Designing a minibinder against an ANR family transcriptional regulator

The target is an ANR family transcriptional regulator from Enterobacteriaceae.

Target sequence: MTSNTMKIIARRKYLTHARAAVRAESRGEWQLAAGLWAQAEGQALSTLSRLWAQCRNEFCINAAQRGWEVRREGSAI

Starting binder sequence: EEEEEEEDEEELEELEQIIMSKLLATMEALEKIAKEDKDDKDPKGIPSEVIRLLQEEDKVLELLDQIDEKQ

Predicted starting complex, target first:
Amino acid sequence: MTSNTMKIIARRKYLTHARAAVRAESRGEWQLAAGLWAQAEGQALSTLSRLWAQCRNEFCINAAQRGWEVRREGSAI
Amino acid sequence: EEEEEEEDEEELEELEQIIMSKLLATMEALEKIAKEDKDDKDPKGIPSEVIRLLQEEDKVLELLDQIDEKQ
Repeated sequence: MTSNTMKIIARRKYLTHARAAVRAESRGEWQLAAGLWAQAEGQALSTLSRLWAQCRNEFCINAAQRGWEVRREGSAI
Repeated sequence: EEEEEEEDEEELEELEQIIMSKLLATMEALEKIAKEDKDDKDPKGIPSEVIRLLQEEDKVLELLDQIDEKQ
């Protein structure tokens, strides 16, 4: 067993959840994004990665509570 | 040469500064939102700076991945 293998797995899991969260934010799905950021936080390898996920999680929770809408593509495409 | 070994550390510090700047911008946006929306009547006023931060997140994730790779 190697710690490098565990780090590679955590690093990939962080990115997987974080990228999914960014996509959810772009769609205005704030509650989904908040959950994905919480998952990413649990896999963070550095203090900055952890703080970013925590900060985005709080941002998304606030956005969901306020009902913010990202511009919809109802007629443009 | 020994002196060139430190370039990677300086590059990491620059990446960290960029990420910290964007993190602070997010925290400021949260604080601004809390001040302006004390009554829940303006839930749709997303600042353009917040929208720009959303667009920059993919780049931030790339930078964070570089930092995490060097852990």

All structures here are computer models, and every effect on binding is predicted from them rather than measured.

1. What does L12I, in the binder's first helix, do? The mutant ranks about level with the start and is set aside. Neither leucine nor isoleucine keeps a contact with the target here, so moving the side chain's branch probably matters little.

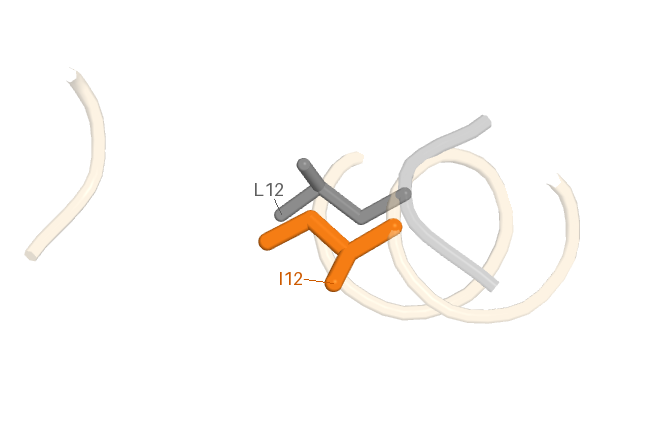
Close-up of L12I, with the old side chain gray and the new one orange; target residues, blue in other close-ups, are too distant to be drawn. Each close-up shows one of several predicted models, with close polar atoms joined by dashes; the text follows the consensus of the predictions, so the two can differ.

2. How do D37E in the first helix and V60A in the second fare together? Predicted affinity hardly moves, and neither is kept. The longer Glu37 preserves the salt bridge to target Arg66, and the smaller Ala60 still rests against target Trp52, although binder Glu69 loses its salt bridge to target Arg11.

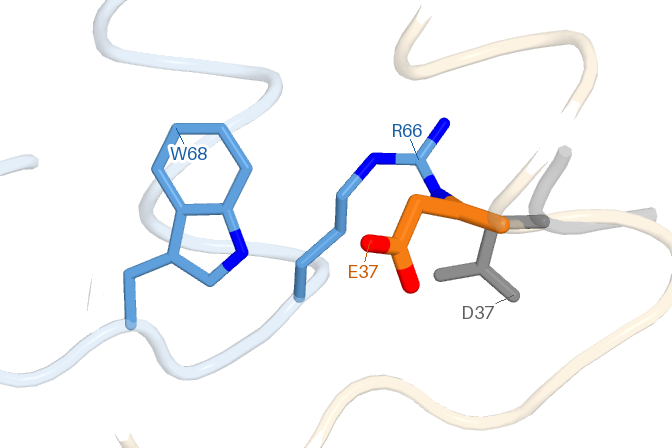
The D37E swap, with target Arg66 and Trp68.

3. What comes of A29I, which enlarges a side chain on the first helix? The calculation favors it, making it the best design so far. Ala29 has no lasting contact with the target, whereas Ile29 reaches target Phe59. Covering more of that aromatic ring with a nonpolar group is the likely benefit.

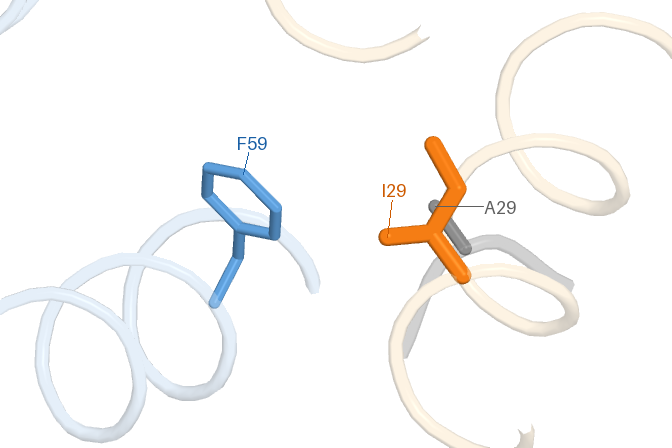
The A29I swap, with target Phe59.

4. What if E57Y replaces an acid on the second helix with an aromatic ring? The mutant ranks lower and is dropped. Glu57 lies against target Val22, Trp52 and Arg56 and forms a salt bridge with the arginine, while Tyr57 keeps only Trp52. Losing that charge pair and packing seems to outweigh any relief of repulsion from nearby target Glu25.

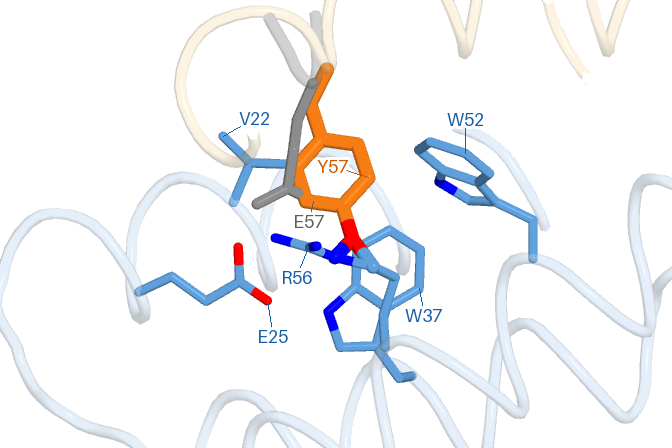
The E57Y swap, with target Val22, Glu25, Trp37, Trp52 and Arg56.

5. How does the second helix respond to trimming by V50A? Predicted affinity rises, and the swap joins A29I in the best design so far. Val50 touches target Phe59 and Trp68, but Ala50 touches only Phe59. Elsewhere, binder Met27 meets target Cys55 and binder Thr26 leaves Phe59. A smaller side chain may let the helices settle differently, though the contacts do not clearly explain the gain.

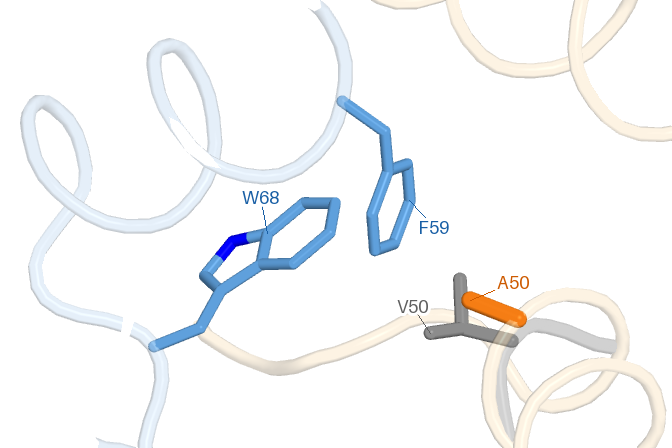
The V50A swap, with target Phe59 and Trp68.

6. Does L54I, one turn farther along, make a difference? The two designs are about equal by the score, so Leu54 stays. Isoleucine holds on to target Glu25 and Trp30 but gives up target Val70. Hydrogen bonds appear from binder Thr26 to target Arg56 and from binder Glu57 to target Trp52, without an overall advantage.

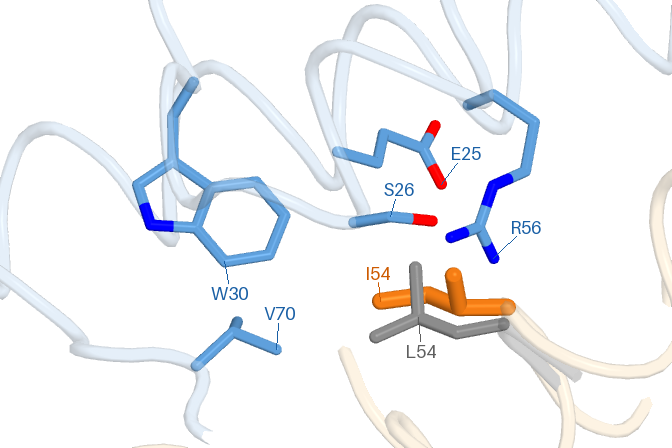
The L54I swap, with target Glu25, Ser26, Trp30, Arg56 and Val70.

7. What happens when L30Q makes a first-helix position polar? The calculation disfavors it, and leucine remains. Leu30 spans target Glu58, Phe59 and Asn62, while Gln30 retains only Phe59, and the backbone hydrogen bond between binder Ile33 and target Arg66 disappears. This patch appears to suit a nonpolar side chain better than an amide.

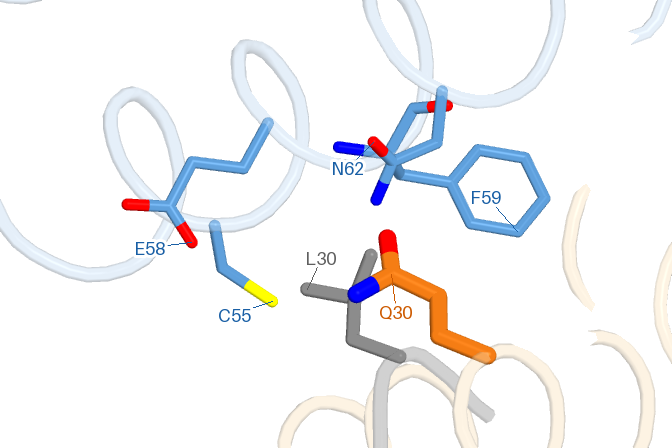
The L30Q swap, with target Cys55, Glu58, Phe59 and Asn62.

8. What about pairing L15M with D37E, both in the first helix? The ranking is essentially unchanged, and neither is adopted. Binder position 15 makes no consistent target contact as leucine or methionine, and either acid at position 37 pairs with the positive charge of target Arg66.

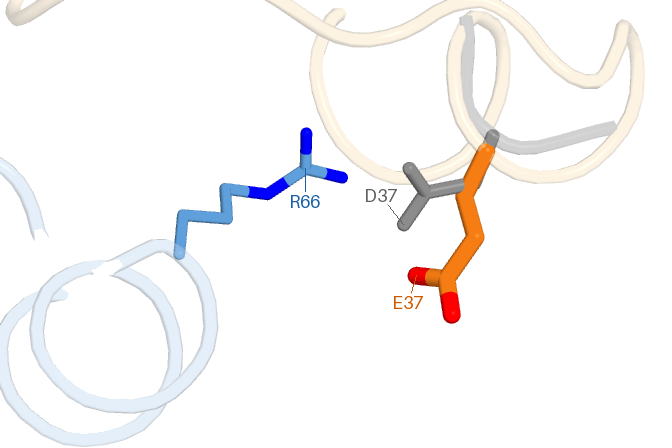
The D37E swap, with target Arg66.

9. Does it matter if G45E adds a charge to the binder's connecting loop? The calculation has no real preference, so glycine stays. Both residues only graze target Trp68, which suggests that the added side chain finds little to engage.

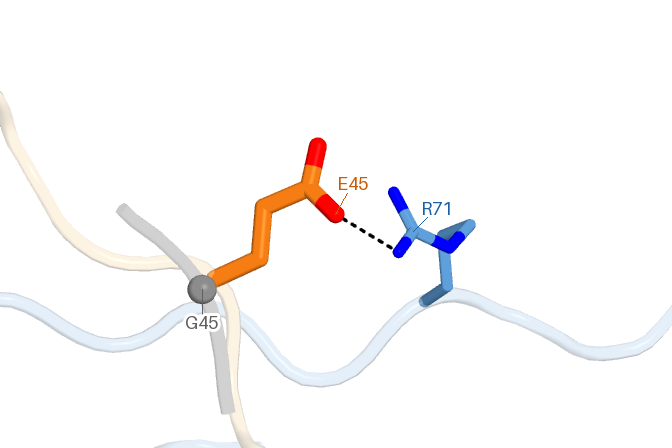
The G45E swap, with target Arg71.

10. What follows from reversing a charge early in the first helix with E10K? Predicted affinity holds about steady, and the swap is left behind. Neither Glu10 nor Lys10 has a stable partner on the target, probably leaving the interface indifferent to this charge.

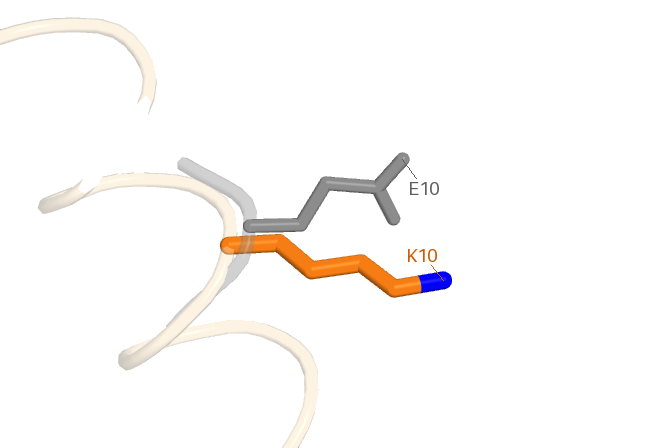
The E10K swap, with no target residue near enough to be drawn.

11. How does V60W, a much larger side chain on the second helix, fare? It is far inferior by the score and is discarded. Val60 sits against target Trp52, but Trp60 finds no lasting contact and the binder shifts. Binder Lys22 loses Trp52 and binder Leu23 loses target Leu51, though some new contacts form. Since alanine is tolerated here in mutant 2, the likely problem is too much bulk.

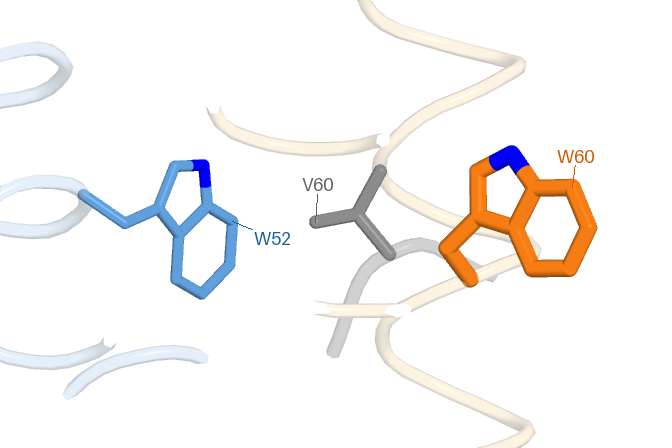
The V60W swap, with target Trp52.

12. What results when the loop swap D42A accompanies L54I? The mutant ranks higher, and both swaps enter the best design so far. Ala42 gives up the salt bridge from Asp42 to target Arg66, while Ile54 keeps target Glu25 and Trp30 and trades target Val70 for Ser26. The two hydrogen bonds of mutant 6 return, and binder Lys44 gains a backbone hydrogen bond to target Trp68. Because L54I alone changes little, D42A appears to matter, perhaps by letting the loop resettle, but whether it needs L54I is untested.

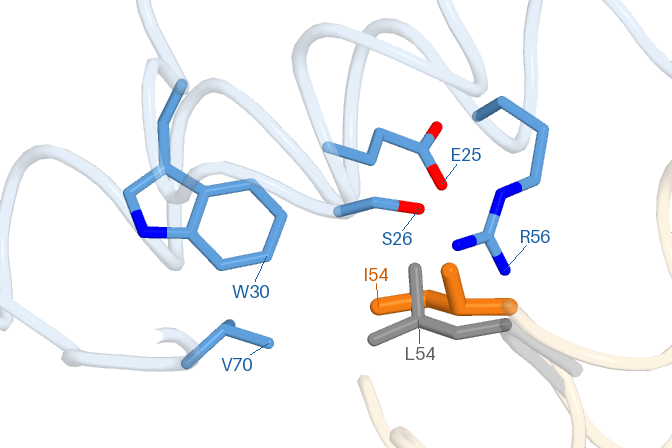
The L54I swap, with target Glu25, Ser26, Trp30, Arg56 and Val70.

13. Where does combining D37E with E57N lead? Predicted affinity falls, and both are dropped. Unlike Asp37, Glu37 here only brushes target Arg66. Asn57 forms hydrogen bonds with target Glu25 and Trp52 but loses the salt bridge to target Arg56. Two charge pairs vanish at once, so this mutant alone cannot apportion the cost.

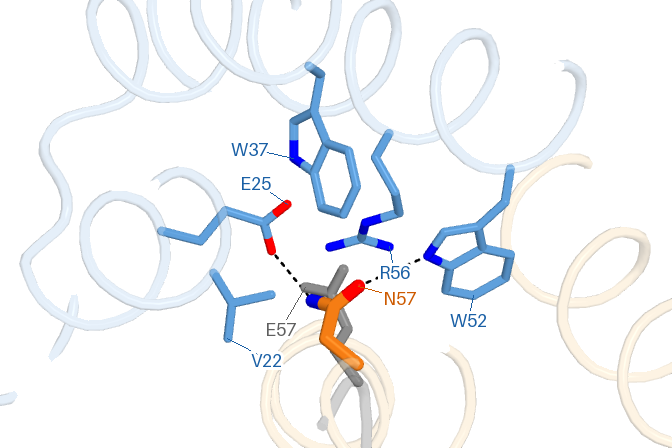
The E57N swap, with target Val22, Glu25, Trp37, Trp52 and Arg56.

14. What is the effect of M20K in the first helix? The mutant ranks about the same, and methionine is retained. Both side chains lean on target Leu48, so the hydrocarbon stem of lysine can probably stand in for methionine.

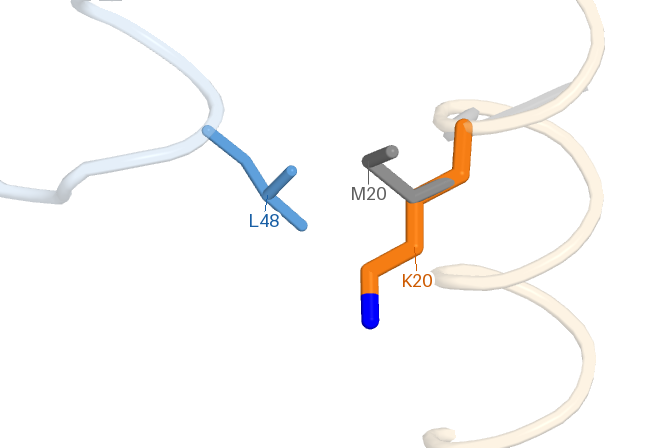
The M20K swap, with target Leu48.

15. How does L30Q do now that the binder carries Ala42 and Ile54? It ranks lower and is again rejected. Gln30 touches target Phe59 and this time hydrogen-bonds to target Asn62, but lacks leucine's packing against target Glu58 and Asn62. Binder Lys44 also loses its bond to target Trp68. The new polar contact apparently cannot replace the nonpolar fit.

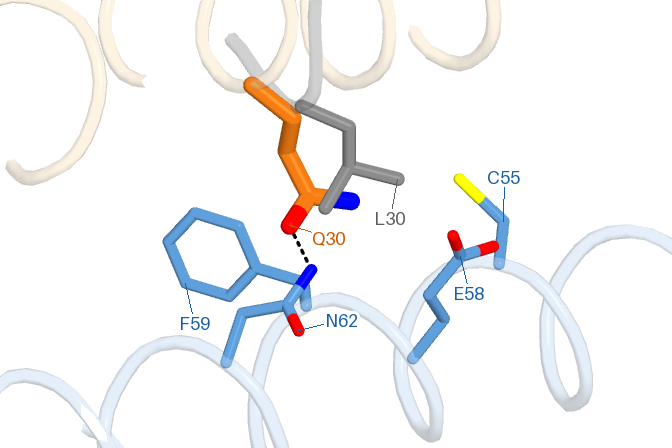
The L30Q swap, with target Cys55, Glu58, Phe59 and Asn62.

16. What if L12I and E57N come together? The pair is disfavored by the calculation and is not carried forward. Position 12 stays out of the interface, while Asn57 again hydrogen-bonds to target Glu25 and Trp52 and lets go of target Arg56. Suspicion falls on E57N, since L12I makes little difference in mutant 1.

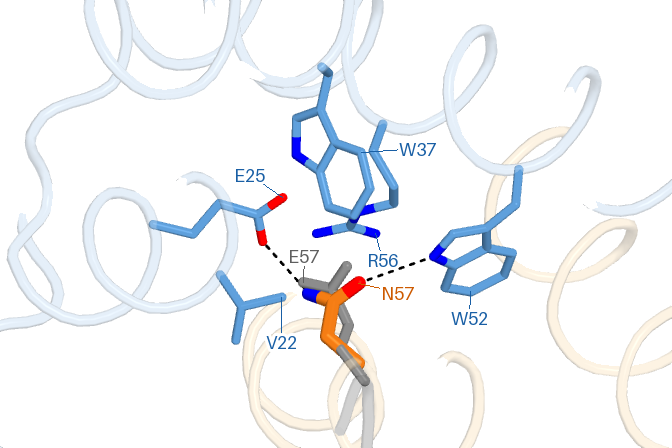
The E57N swap, with target Val22, Glu25, Trp37, Trp52 and Arg56.

17. What does E57N do by itself? It is inferior by the score, so Glu57 stays. The shorter, neutral asparagine turns a like-charge approach to target Glu25 into a hydrogen bond, yet forfeits the salt bridge to target Arg56 and packing against target Trp52. Binder Thr26 loses its hydrogen bond to Arg56 too. As with tyrosine, the result suggests that glutamate's combination of charge and reach is what suits this site.

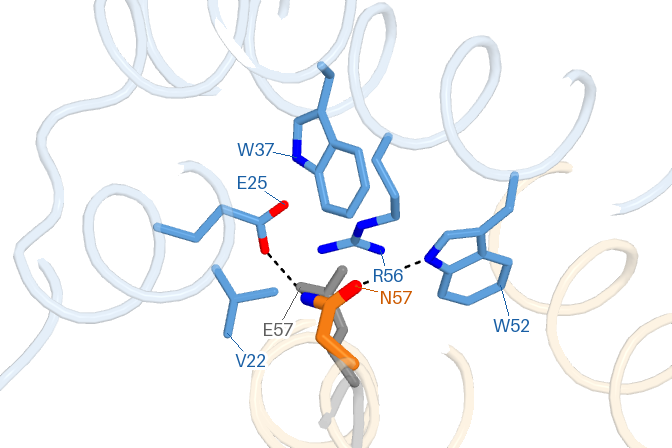
The E57N swap, with target Val22, Glu25, Trp37, Trp52 and Arg56.

The best design overall is mutant 12, which carries A29I, D42A, V50A and L54I. It ranks far higher than the start, and its interface is predicted with confidence.

Final binder sequence: EEEEEEEDEEELEELEQIIMSKLLATMEILEKIAKEDKDDKAPKGIPSEAIRLIQEEDKVLELLDQIDEKQ

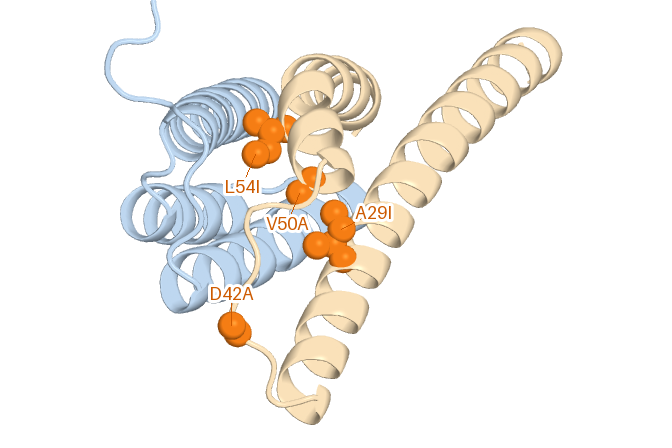
The whole final complex, with the target pale blue, the binder pale orange and the side chains that differ from the start as orange spheres.

On the binder's first helix, the predictions favor nonpolar side chains around target Phe59, notably Ile29 and Leu30. On the second, they favor a small alanine at 50, a glutamate at 57 that reaches target Arg56 and Trp52, and a compact side chain at 60. Ala42 and Ile54 are favored as a pair.

Other modelled contacts carry much of the interface but go untested. Binder Leu23 and Leu64 flank target Trp52, binder Ile33, Ile46 and Pro47 gather around target Trp68, and binder Asp65 pairs with target Arg11.

The predictions argue against tryptophan's bulk at binder position 60, polar glutamine at 30, and tyrosine or asparagine at 57. They show little to gain from the swaps tried at binder positions 10, 12, 15 and 45, which have little or no contact with the target.